Side-chain swaps in a nanobody against an EfeO-type cupredoxin-like protein

Target, the EfeO-type cupredoxin-like domain-containing protein from Methanoculleus (possibly one domain of it): MTPEAARAAERATVAIAAENFGFSTEAITVPAGAEVTIEFDNRDDGVPHNVAVYTDSSAAEAIFVGEIVTGPTRTTYIFTAPETPGNYFFRCDVHPSMHGAFIVA

Starting nanobody: EVQLQESGGGLVQAGGSLRLSCAASGSIANAYFMGWYRQAPGKQREVVAVILGDGGTWYVDSVKGRFTISRDNAKNTVYLQMNSLKPEDTAVYYCNVFFRPPPARSEWGKGTLVTVSS

Co-folded model of the target and the binder:
């Protein structure tokens, strides 16, 4: 088995909700290089939220920026996780106090 | 690179009005969203008002009915009309414009001080 073949097989599905200006989890863990599917459920009626992933809490360099949806709405985000294991950062771009760790293992 | 400059802050008595302006050095027509945030001394920066690319708006409850966000894409300017001001509205107000990829980036102004006296 080659390293490329092992990495190409990785997929991860994560469910996350926004409610009362909080995410349902403080951490998301995915394999390095995985194709990540986030099932996002914005439960806040009339409130715009997204999930965006950055290299760190400065939010200066984006890995993925999910489309902003106004609740109540369910949507799906798909992106490739970083190849380098480490602790990254996710947040709502509209409400930056809503955030957590995006852990690549 | 787009730079943002706020203006319109100042000292006002409670019940008064101010209009903040945020001039961008480049186009904001394709911004993902734009917003006004504020930071009172010793507190974290909090979102006040947001306007989305489709024109939808959102306000924090404490300002709803008193503040109105708007934009003028031809002038590359975002506004915050602040009516019925209260002492608790005293803060440095920051403009934020979030641009769509590539690359996704958030641009912030330097802030304008609003002081509301009783």

The site spans strands and loops of the target, notably around P48, V65 to I68, and D93 to P96. The nanobody meets it with all three CDRs and with framework residues Y37 and V47. Numbering is sequential along each chain rather than by an antibody scheme, and residues belong to the binder unless marked as the target's.

Every structure and outcome here is computed, and no affinity is measured. Each variant is built on the parent, the best design so far, and compared with it.

1. Y32→R, F33→Y and F98→V. In CDR1, Y32 lies against target V65, E67 and I68 and hydrogen-bonds to the target backbone from G66 to I68, while F33 rests on target I68, D93 and V94. F98 in CDR3 touches target V65 and D93. With these swaps, the predicted hold on the target loosens greatly. No reliable pose emerges. Losing two rings and making a third more polar may disrupt the packing, but no single swap can be blamed.

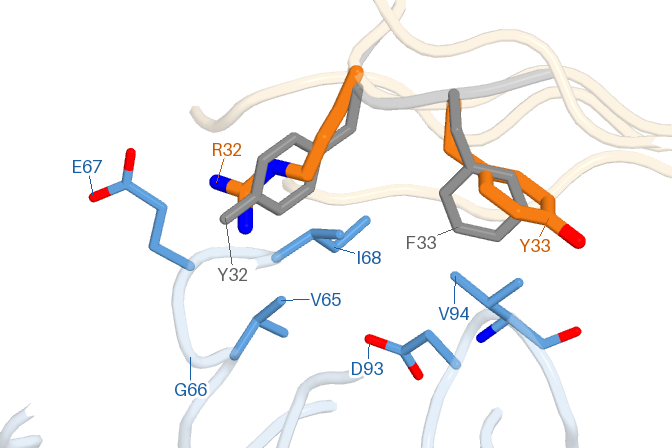
Y32→R and F33→Y laid onto the parent's pose near target V65 to I68, D93 and V94, with old side chains gray, new ones orange and target residues blue. The close-ups each come from a single predicted structure, whose polar contacts are dashed; some don't hold up in repeat predictions, and the text doesn't count them.

2. F33→L, V50→L and F98→G. F33 and V50 (CDR2) both touch target V94, and F98 sits on target V65 and D93. It would seem that these swaps leave predicted affinity much lower. The binder cannot be placed with confidence. The leucines keep the nonpolar character but alter the shape, and glycine removes a side chain altogether, so a poorer fit is plausible.

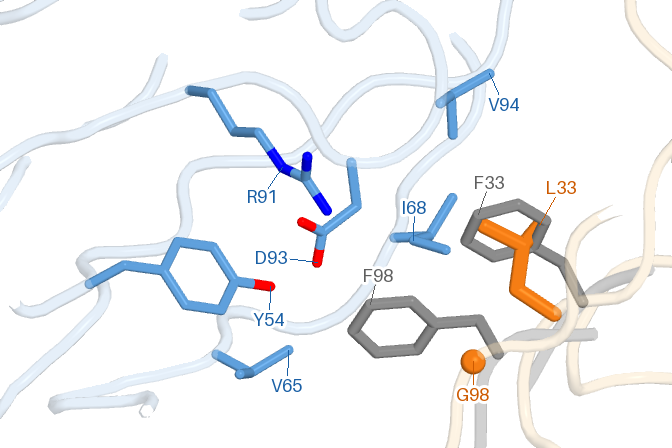
F33→L and F98→G near target V65, I68, D93 and V94.

3. F33→Y alone, on the ring that meets target I68, D93 and V94. Judged against the parent, the modelled hold is far looser. The pose is again uncertain. Tyrosine adds only a hydroxyl, which suggests that this spot lacks either room or a hydrogen-bond partner for it. This swap could by itself account for variant 1.

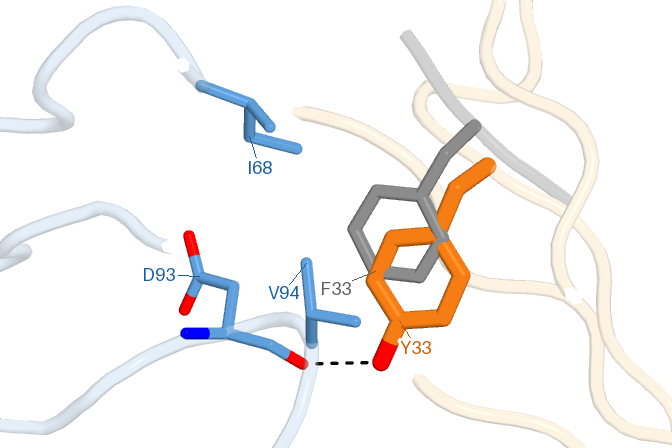
F33→Y among target I68, D93 and V94.

4. A104→V and S106→D, both in CDR3. A104 only grazes target A62 and V65, and S106 has no lasting contact. With this pair, the predicted hold tightens. V104 settles against target A62, and D106 forms a salt bridge with target R91. Meanwhile Y32 gives up its packing on target V65 and its bond to target G66, and L52 leaves target P48. The charge pair and added nonpolar contact appear to outweigh those losses, though their shares are unresolved. Both swaps carry forward.

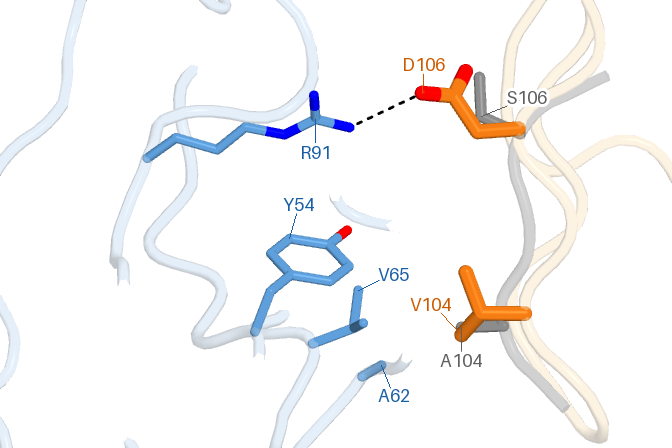
A104→V and S106→D beside target Y54, A62, V65 and R91.

5. D106→V replaces the partner of target R91. It would seem that this leaves computed affinity far lower. V106 finds no stable contact, and renewed packing of Y32 on target E67 does not compensate. Valine cannot pair with arginine's positive charge, so the missing salt bridge is the likely cause.

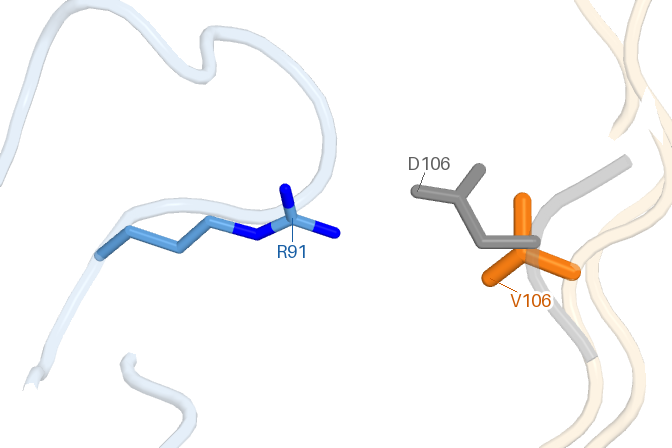
D106→V beside target R91.

6. Y32→F and L52→I. In the parent, both Y32 and L52 (CDR2) lean on target I68, and Y32 also bonds to its backbone. Against the parent, the predicted hold is much looser. No trustworthy pose is found. Phenylalanine lacks the hydrogen-bonding hydroxyl, and isoleucine branches closer to the main chain, so either modest change could be responsible.

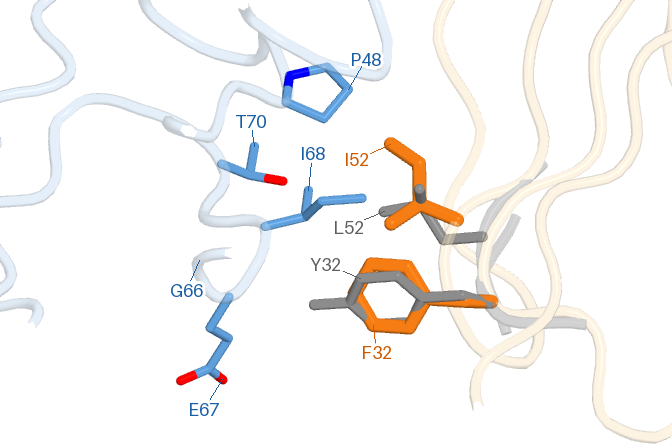
Y32→F and L52→I laid onto the parent's pose near target P48, G66, E67 and I68.

7. W58→N, in CDR2, replaces a large ring lying on target F21, V47 and P48. With this swap, the modelled hold tightens. N58 keeps the contact with target P48 and adds a hydrogen bond to the backbone of target G46. A small amide that can pair with exposed backbone seems to suit this patch better than broad aromatic cover. N58 joins the parent.

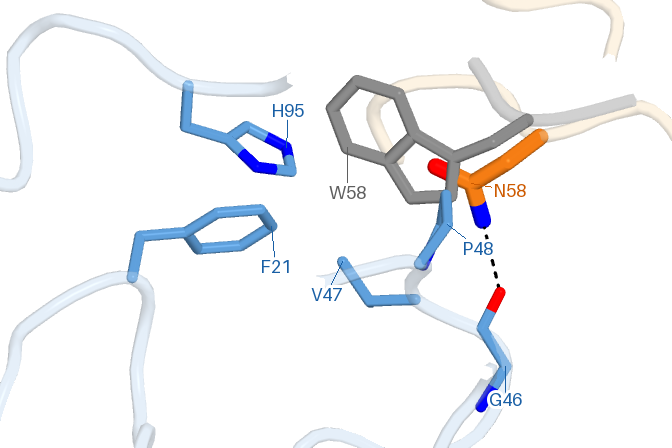
W58→N near target F21, G46, V47 and P48.

8. V104→S. The valine now rests on target Y54 and A62. It would seem that serine leaves predicted affinity lower. S104 merely brushes target Y54, A59, A60 and A62, although Y37 picks up packing on target V94. A smaller, polar side chain probably fills this nonpolar spot less well.

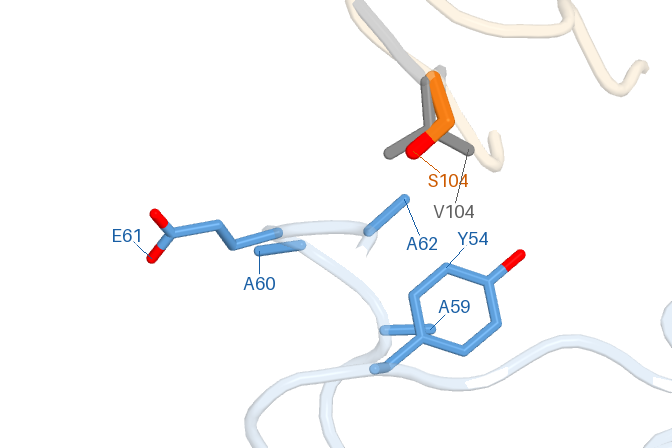
V104→S beside target Y54, A59, A60 and A62.

9. N30→S, at a CDR1 position with no persistent target contact. Judged against the parent, the computed hold is neither firmer nor looser. S30 also stays clear of the target, which likely explains the indifference. The parent keeps N30.

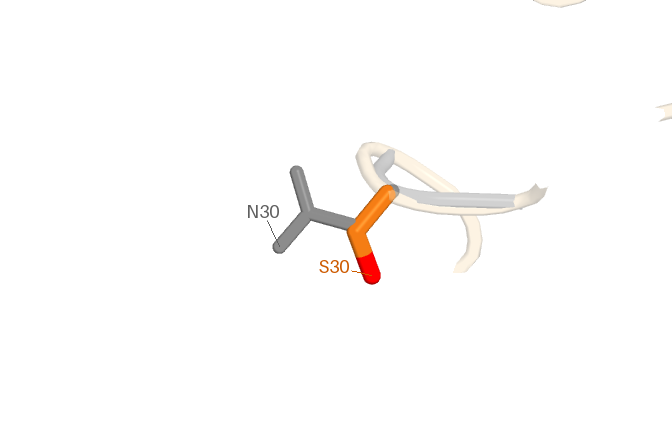
N30→S, with no target residue near enough to be drawn.

10. Y32→H, F98→Y and V104→E. Y32 bonds to and lies against target I68, F98 touches target D93, and V104 meets target Y54 and A62. With these swaps, the predicted hold loosens sharply. The model yields no dependable pose. All three add polarity at packing positions, and glutamate brings a charge near target D93, but their effects cannot be separated.

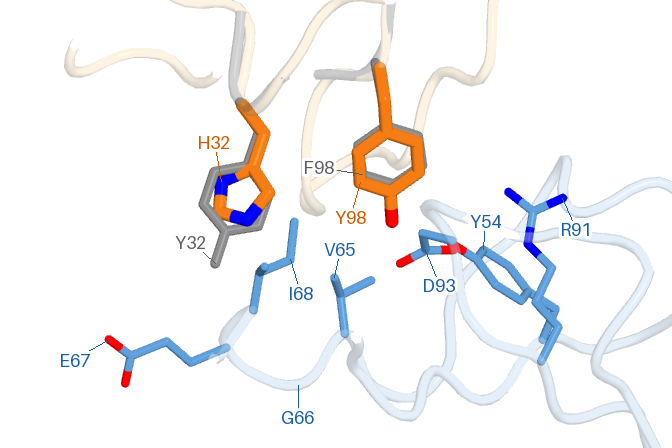
Y32→H and F98→Y laid onto the parent's pose near target V65, I68, R91 and D93.

11. Y32→L replaces the ring that packs and hydrogen-bonds at target I68. It would seem that this leaves modelled affinity lower. L32 hardly reaches target I68, and the bond is gone. Nonpolar character alone appears to be no substitute for tyrosine's length and hydroxyl.

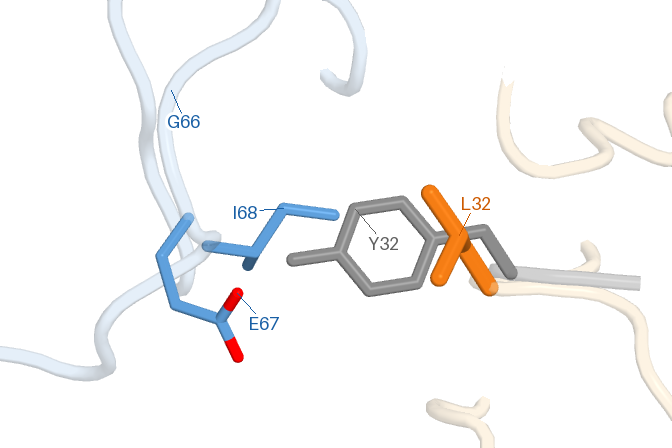
Y32→L beside target G66, E67 and I68.

12. Y32→F, F33→L and V104→I. Y32 and F33 share target I68, F33 also covers target D93 and V94, and V104 sits on target Y54 and A62. Compared with the parent, the predicted hold is far looser. The binder has no well-defined placement. Losing the Y32 hydroxyl and the F33 ring could undermine the CDR1 contacts, so little can be inferred about I104 itself.

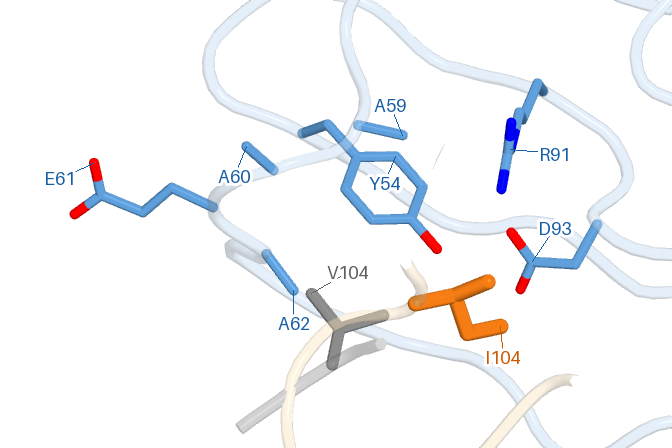
V104→I laid onto the parent's pose near target Y54, A59, A60 and A62.

13. N30→S, G53→S and P101→G. Neither N30 nor G53 (CDR2) keeps a target contact, while P101 in CDR3 rests on target V65. With these swaps, the computed hold tightens. None of the new residues touches the target consistently, but R100 now lies against target V65 and hydrogen-bonds to its backbone. Trading rigid proline for flexible glycine may let the loop bring R100 into place. N30→S was neutral alone, but a contribution from G53→S cannot be excluded. All three carry forward.

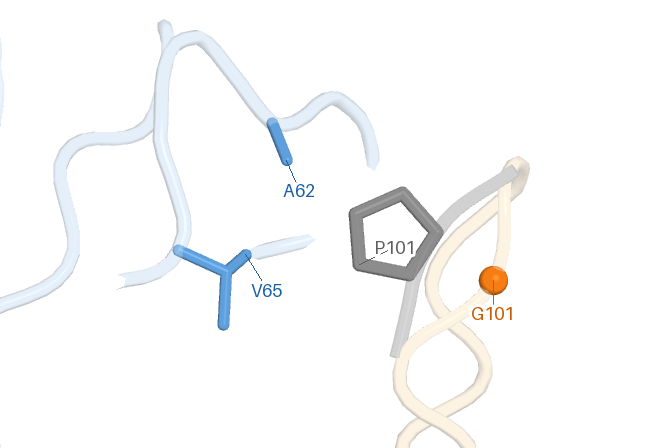
P101→G near target A62 and V65.

14. V50→I, F98→L and D106→Y. V50 touches target V94, F98 touches target D93, and D106 pairs with target R91. It would seem that these swaps leave predicted affinity much lower. No convincing pose results. Losing the acid at 106 is a likely contributor, given variant 5, and the two reshaped nonpolar residues may add to the cost.

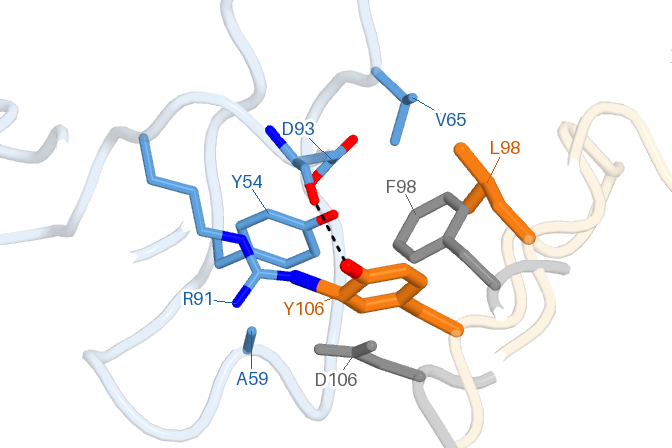
D106→Y and F98→L near target Y54, V65, R91 and D93.

15. Y32→Q and D106→E alter the residue bonded to the backbone of target I68 and the one paired with target R91. Judged against the parent, the modelled hold is far looser. Q32 still packs on target I68 but makes no hydrogen bond, while E106 retains the salt bridge. The missing bond is the visible change, though both swaps may contribute.

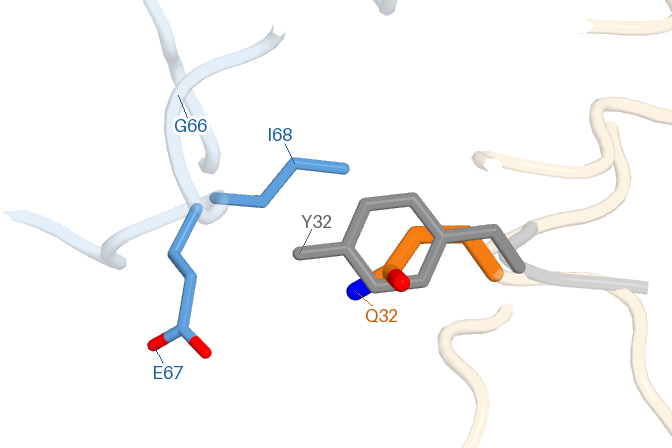
Y32→Q beside target G66, E67 and I68.

16. F33→L and R100→W. F33 rests on target I68, D93 and V94, and R100 packs and bonds at target V65. With this pair, the predicted hold loosens greatly. The pose becomes unreliable. Every variant containing L33 has fared this way, always alongside other swaps, so the effect of the bulky tryptophan remains unknown.

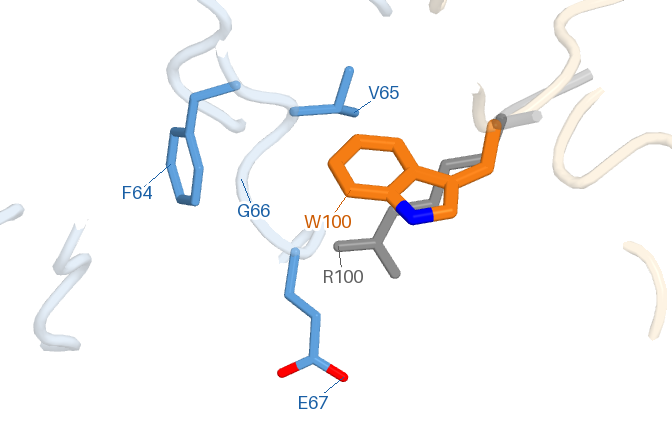
R100→W laid onto the parent's pose near target F64, V65, G66 and E67.

17. D106→E alone lengthens the acid facing target R91. It would seem that this leaves computed affinity lower. The salt bridge survives, so the contacts do not explain the drop, and the extra methylene may cost flexibility or fit. The loss is milder than in variant 15, implying that Y32→Q added to it there.

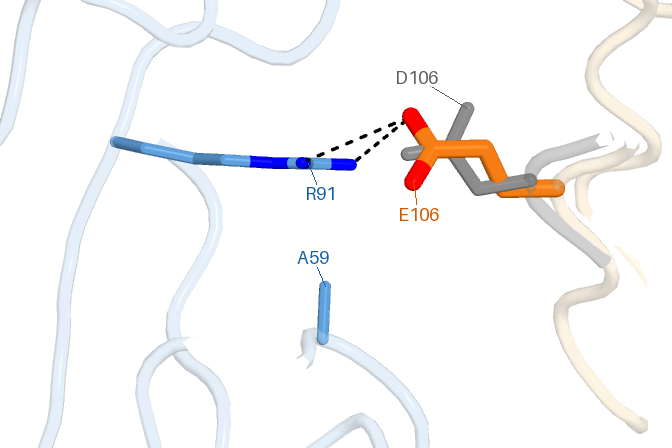
D106→E beside target A59 and R91.

18. F33→I replaces the ring on target I68, D93 and V94. Against the parent, the predicted hold is looser. I33 touches the same residues, and Y37 gains contact with target P96. With no partner lost, the cause is unclear, but a branched side chain may fill the space less completely than a flat ring.

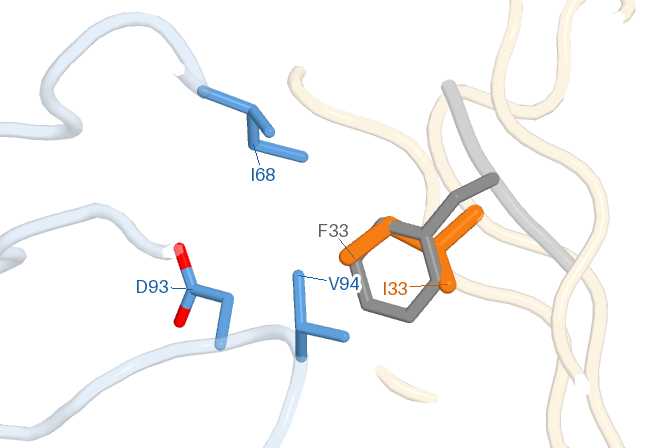
F33→I among target I68, D93 and V94.

19. F33→V and D106→G. F33 lies on target I68, D93 and V94, and D106 forms the salt bridge to target R91. With these swaps, the modelled hold loosens markedly. No pose can be assigned with confidence. A smaller residue at 33 and a missing acid at 106 have each been costly alone, so both probably contribute.

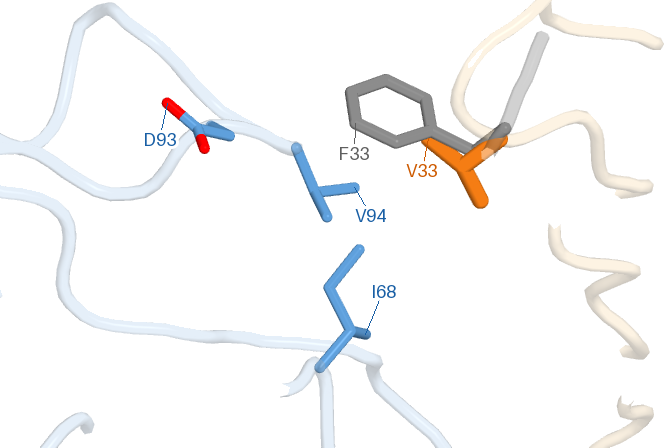
F33→V among target I68, D93 and V94.

The best design overall is variant 13, which carries N30→S, G53→S, W58→N, P101→G, A104→V and S106→D. It is predicted to bind far better than the starting nanobody, with a confidently modelled interface.

Final nanobody: EVQLQESGGGLVQAGGSLRLSCAASGSIASAYFMGWYRQAPGKQREVVAVILSDGGTNYVDSVKGRFTISRDNAKNTVYLQMNSLKPEDTAVYYCNVFFRGPPVRDEWGKGTLVTVSS

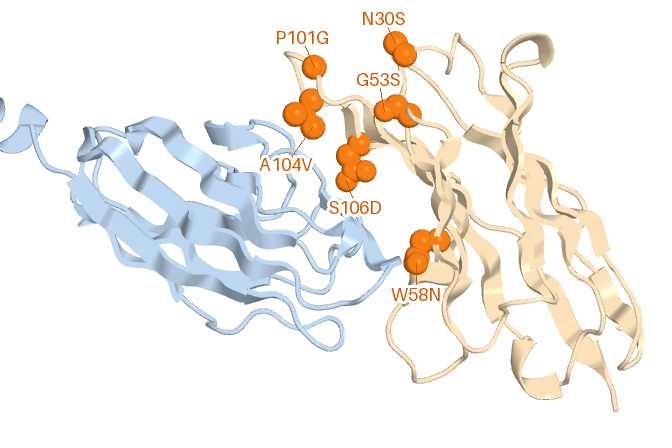
The whole final complex, with the target pale blue, the binder pale orange and side chains that differ from the start as orange spheres.

For this target, the predictions favor two specific aromatics in CDR1: tyrosine at 32, to pack on target I68 and bond to its backbone, and phenylalanine at 33, over target I68, D93 and V94. In CDR3 they favor aspartate at 106 opposite target R91 and a nonpolar valine at 104 against target A62. At 58 they prefer asparagine, bonding to target G46 and resting on target P48, over tryptophan. Glycine at 101 may help R100 reach target V65, though that swap is never isolated.

The rest of the interface comes from Y37 and V50 on target V94, binder V47 on target H95, L52 on target P48 and F98 on target D93. These are either unvaried or changed only in combination, so their individual needs remain open.

The predictions argue against adding a hydroxyl or removing the ring at 33, giving up the hydrogen bond at 32, putting a small polar residue at 104, and removing or even lengthening the acid at 106.